User: The target is a DUF3781 domain-containing protein, with this sequence: MFDKTSGNKIAEEKILLDHMDKIHTTEMGVERIKKNLKIEDADVVEYCKNRILEKNCKIYKQGKNWYCETDHVKITINSYSYTIITAHIKKRNEREDFRAVAE

The starting design is a 91-residue minibinder: SLEERFVELYLRALLADTGLEGASEAKRERYRREIRRNIREMRRNPEAAQFLGVVYVDADGNLKGLLGEPPPDAPPVTAEDFDKFVRLAAQ

What is the site like?

Expert: One side is largely helical, with target Thr26, Glu27, Met28, Glu31, Arg32 and Lys35. The other consists of strands and a loop, including target Lys64, Asn65, Tyr67, Thr76 and Ile85. Nothing here is measured: every structure and every effect on binding is a model's prediction.

User: Let's call the best design so far the template. Is it true that E34L would leave binding unaffected?

Expert: No, predicted binding drops. Binder Glu34, in helix 2, lies against target Thr26 and Met28, hydrogen-bonding to the threonine and the methionine's backbone. Leucine cannot make those bonds, which may be why the mutant has no reliable pose.

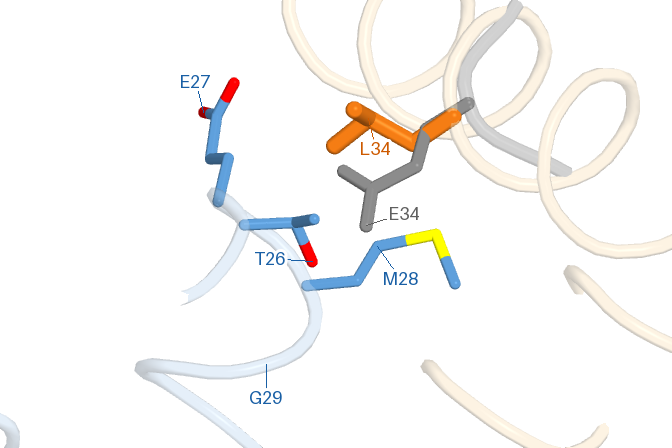
E34L laid onto the template's pose, with the old side chain gray, the new one orange, and target Thr26, Glu27 and Met28 blue. The close-ups each come from a single predicted structure, whose polar contacts are dashed; the text follows the consensus of the predictions, so the two can differ.

User: Does E34D impair binding?

Expert: Yes, it is predicted to, and the binder's placement becomes uncertain. Aspartate keeps the charge but is one carbon shorter, so it may not reach target Thr26 and the Met28 backbone.

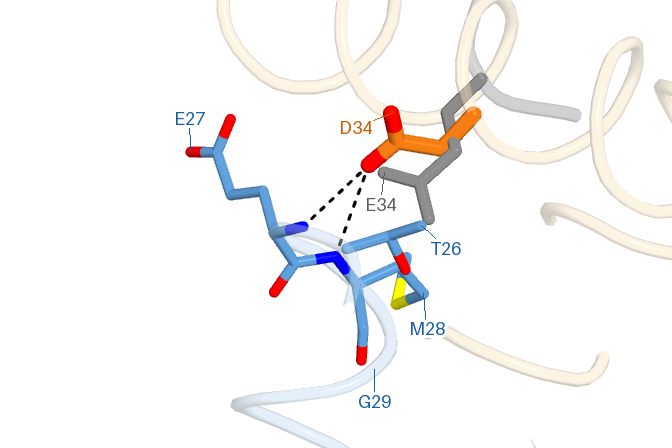
E34D beside target Thr26, Glu27 and Met28.

User: Were the binder to carry L52K, how would it fare?

Expert: Likely worse than the template. Binder Leu52, in helix 3, rests against target Arg32 and Ile85. No dependable pose emerges with lysine, whose positive charge plausibly suits neither the arginine nor the nonpolar isoleucine.

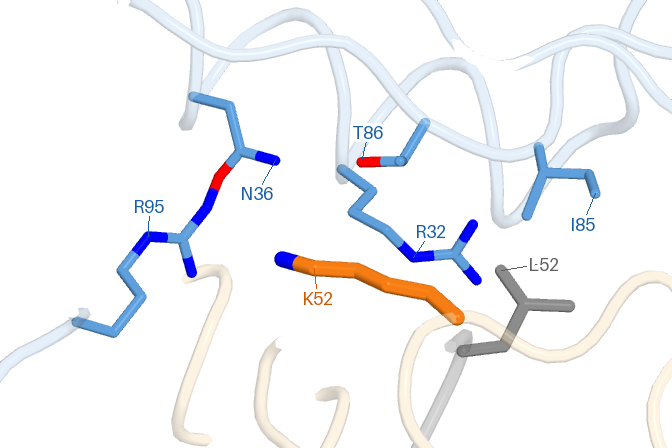
L52K with target Arg32, Asn36 and Ile85.

User: Is the E34H mutant going to bind worse?

Expert: Yes, worse in the prediction, with no clear bound arrangement. Histidine can hydrogen-bond, but its mostly neutral ring probably cannot reproduce glutamate's fit at target Thr26 and Met28.

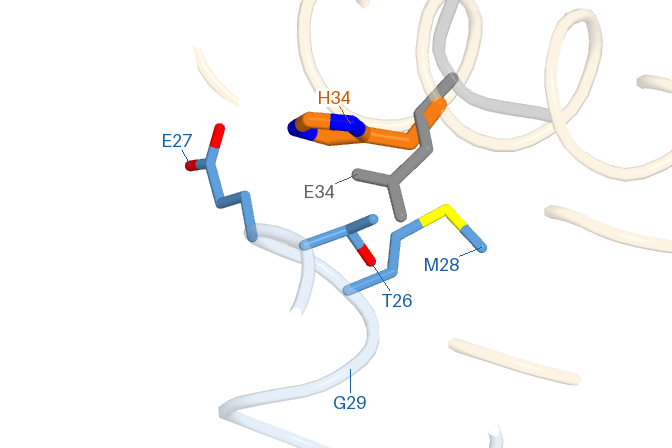
E34H laid onto the template's pose, near target Thr26 and Met28.

User: Would N38E leave binding unaffected?

Expert: No, computed binding rises, and this mutant becomes the template. Binder Asn38, in helix 2, only grazes target Met28. Glutamate packs against it and forms a salt bridge with target Arg32, so reach and charge probably both help. Binder Tyr10 also gains a hydrogen bond to that arginine, while binder Glu34 loses its bond to target Thr26 and sits against the like-charged target Glu27.

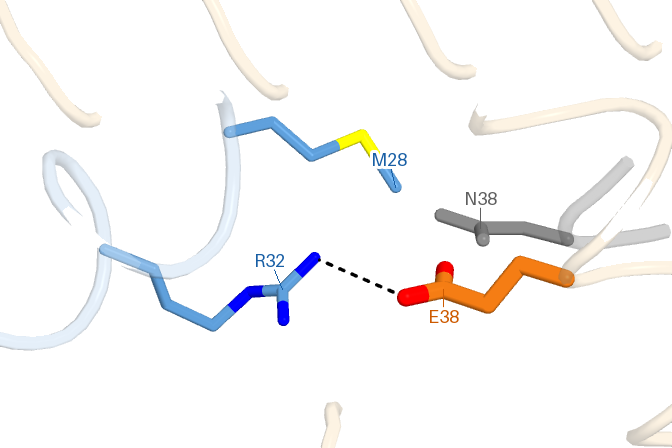
N38E with target Met28 and Arg32.

User: Does E41H impair binding?

Expert: Yes, severely, according to the model. Binder Glu41, in helix 2, has only marginal contact with target Asn78, yet the mutant cannot be placed reliably. The contacts don't explain so large a loss.

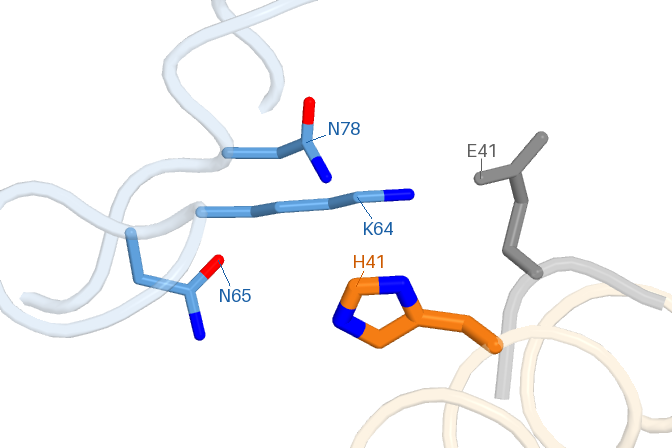
E41H near target Lys64, Asn65 and Asn78.

User: How would a binder carrying E34K fare?

Expert: Likely far worse than the template, and its pose is unresolved. Binder Glu34 now hydrogen-bonds to the backbone of target Glu27 and Met28. Lysine might seem a good partner for that acidic neighbour, but its side chain cannot accept backbone hydrogen bonds, which appear to matter more.

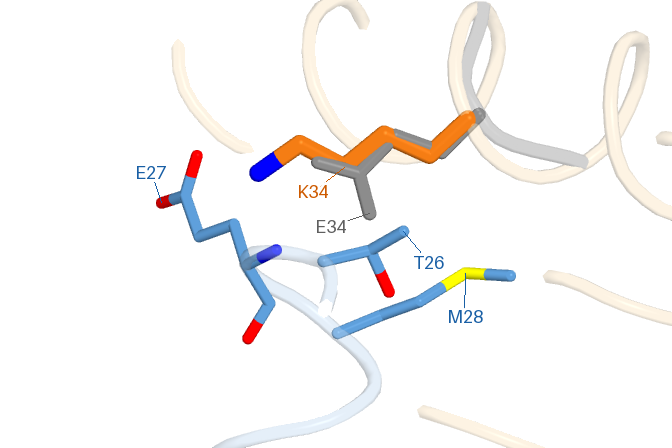
E34K laid onto the template's pose, by target Thr26, Glu27 and Met28.

User: Is the N45H mutant going to bind worse?

Expert: Yes, it is expected to. Binder Asn45, in a loop, touches target Lys64 and hydrogen-bonds to target Asn65. Histidine keeps only the packing, and binder Arg44 loses its backbone hydrogen bond to that lysine. The small amide seems to fit this polar patch better.

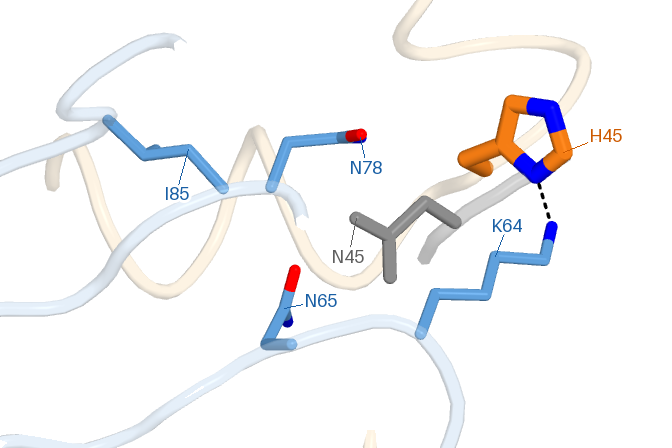
N45H with target Lys64 and Asn65.

User: Is it true that E69W would leave binding unaffected?

Expert: No, predicted binding falls sharply. Binder Glu69, in a loop, forms a salt bridge with target Lys91. Tryptophan removes the charge and adds bulk, and either could explain why no trustworthy pose remains.

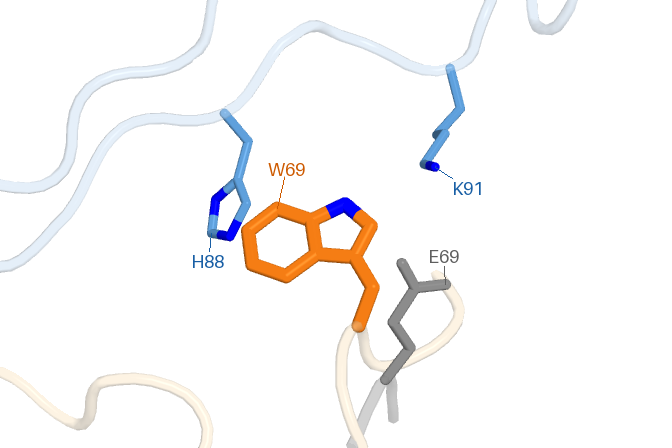
E69W laid onto the template's pose, near target His88 and Lys91.

User: Does E47F impair binding?

Expert: Yes, modelled binding weakens. Binder Glu47, in helix 3, hydrogen-bonds to target Tyr67, whereas phenylalanine merely brushes target Gln62, Asn65 and Tyr67, apparently a poor trade. Binder Tyr10 also loses its bond to target Arg32, and binder Ala48 its contact with target Ile85, although binder Glu34 regains its bond to target Thr26.

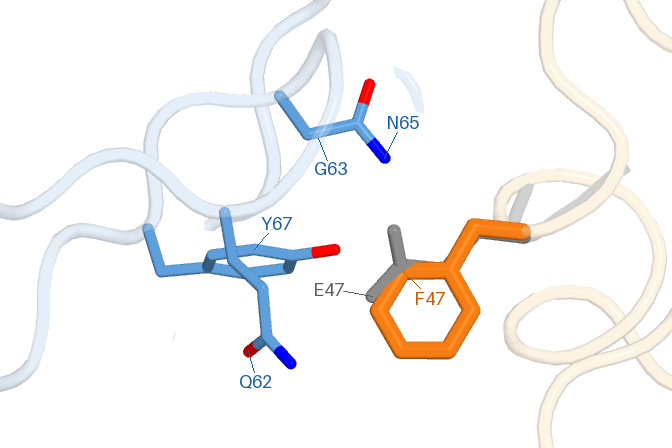
E47F with target Gln62, Asn65 and Tyr67.

User: Were the binder to carry L14F, how would it fare?

Expert: Likely better, so L14F joins N38E in the template. Binder Leu14, in helix 1, contacts target Met28. The larger ring reaches target Glu31 too, and that broader packing may be the benefit. The pose also shifts: binder Glu34 trades its bond to the target Glu27 backbone for one to target Thr26, escaping the like charge. Binder Arg30 packs against target Glu27, while binder Tyr10 loses its bond to target Arg32.

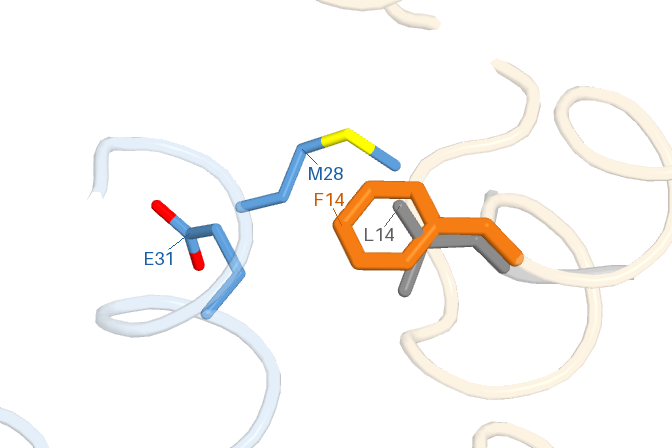
L14F with target Met28 and Glu31.

User: Is the V54F mutant going to bind worse?

Expert: No, about equally in the prediction, so the template stays. Binder Val54, in a loop, touches target Ile85, while phenylalanine finds no lasting contact. That packing seems dispensable, though a regained bond from binder Glu34 to the target Glu27 backbone may compensate.

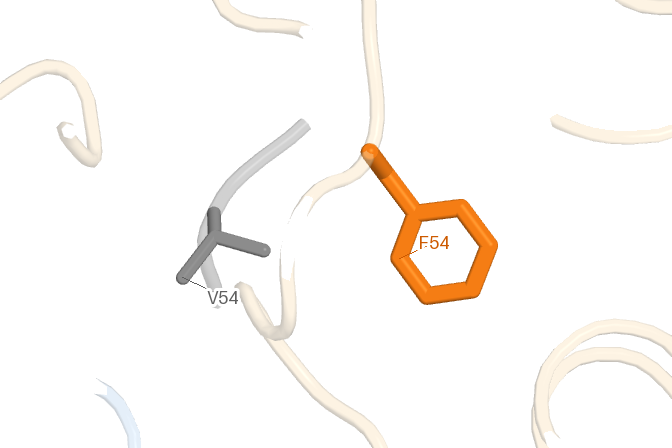
V54F with the old binder laid onto the new pose and no target residue close enough to draw.

User: Would F51A leave binding unaffected?

Expert: No, predicted binding rises greatly, and F51A enters the template. Binder Phe51, in helix 3, lies against target Tyr67 and Thr76 in the starting design but by now has no stable contact. Alanine packs against that threonine, and the pose shifts. Binder Glu38 bridges to target Arg32, and binder Arg44 and Asn45 engage target Lys64, while binder Pro46 and Glu47 give up some contacts. Removing the ring plausibly lets the helix settle against the strands.

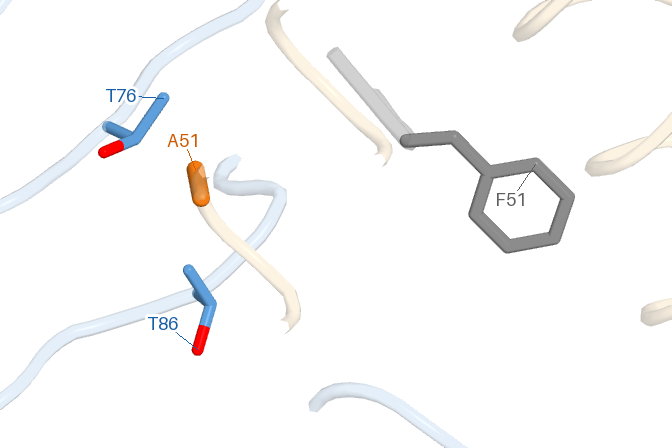
F51A with target Thr76 and Thr86, the old binder laid onto the new pose.

User: Does A51N impair binding?

Expert: No, computed binding is about the same, and the template keeps alanine. Asparagine exchanges packing against target Thr76 for a hydrogen bond to target Tyr67 and a backbone hydrogen bond to target His88. A modest polar side chain seems to fit too.

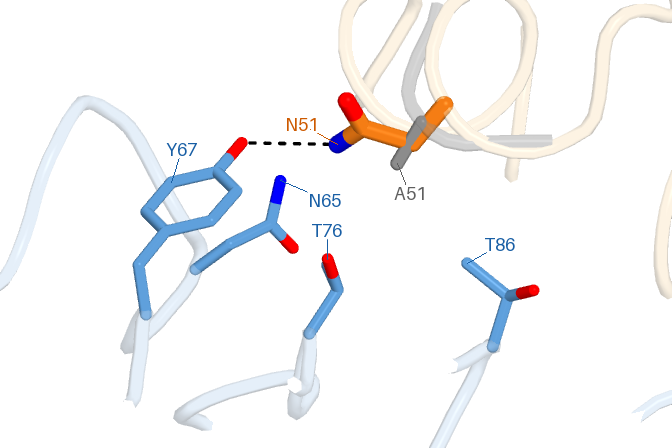
A51N with target Tyr67 and Thr76.

User: How would a binder carrying N45W fare?

Expert: Likely worse than the template. Tryptophan spreads over target Lys64, Asn65, Asn78 and Ile85 but lacks asparagine's hydrogen bond to Asn65. Binder Glu47, Ala48 and Ala51 lose interactions with target Gln62, Ile85 and Thr76, respectively, suggesting that the bulk disturbs helix 3.

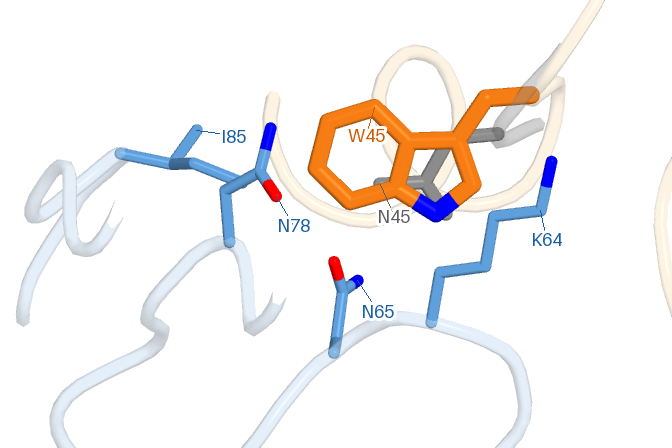
N45W with target Lys64, Asn65, Asn78 and Ile85.

User: Is the L20S mutant going to bind worse?

Expert: No, it is predicted to bind about equally, and the template is unchanged. Binder Leu20, in a loop, leans on target Glu31, which serine scarcely reaches. That contact appears to contribute little.

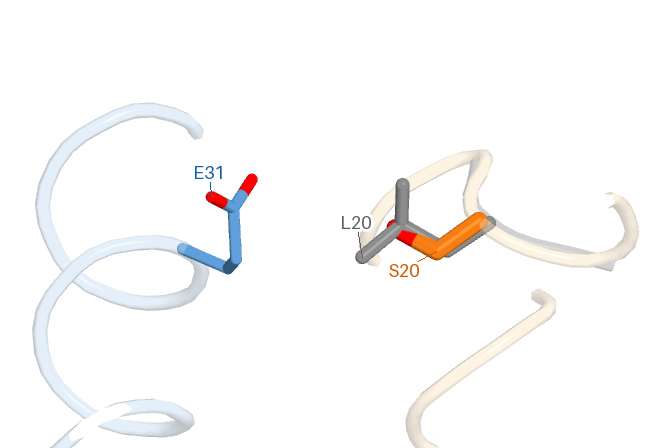
L20S beside target Glu31.

User: Is it true that F14R would leave binding unaffected?

Expert: No, expected binding drops. Arginine still touches target Met28 and bonds to its backbone, but loses the ring's contact with target Glu31. Target Arg32 switches its salt bridge from binder Glu38 to binder Asp17 and loses contact with binder Leu52. The added positive charge may unsettle that region, despite a new bridge from binder Lys27 to target Glu27.

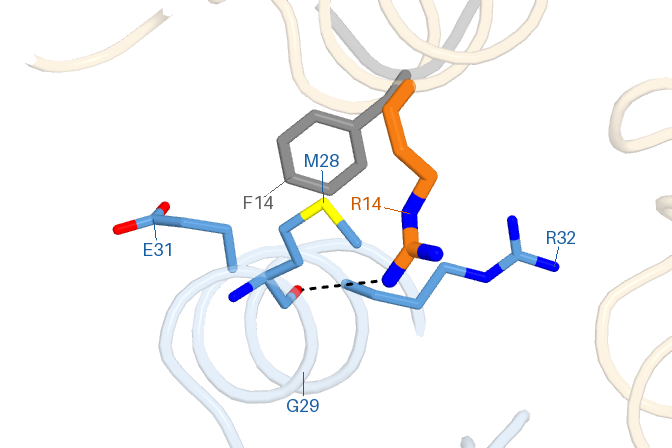
F14R with target Met28, Glu31 and Arg32.

User: Which design ranks best overall?

Expert: N38E+L14F+F51A, which has a confidently modelled interface and is predicted to bind far better than the start. Its sequence is: SLEERFVELYLRAFLADTGLEGASEAKRERYRREIRREIREMRRNPEAAQALGVVYVDADGNLKGLLGEPPPDAPPVTAEDFDKFVRLAAQ

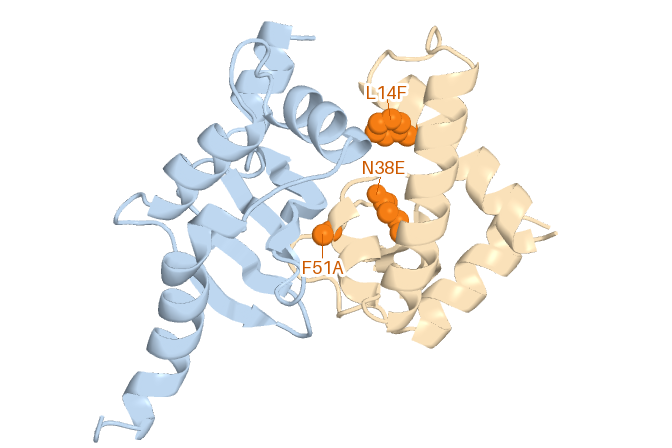
The final complex, target pale blue and binder pale orange, with the N38E+L14F+F51A side chains as orange spheres.

User: What does this target want from a binder?

Expert: On the helical side, the predictions favor binder Glu34 bonding to target Thr26 and the Met28 backbone, binder Glu38 pairing with target Arg32, and binder Phe14 covering target Met28 and Glu31. Toward the strands, they favor a small residue at binder position 51, either alanine or asparagine, with nonpolar Leu52 beside it and the binder's hydrogen-bonding Asn45 and Glu47.

They disfavor leucine, aspartate, histidine or lysine at binder position 34, positive charge at 14 or 52, and bulky rings at 45, 47 or 51. Binder positions 20 and 54 tolerate the mutations tried, whereas 41 and 69 look best left as glutamate, though each rests on a single mutant.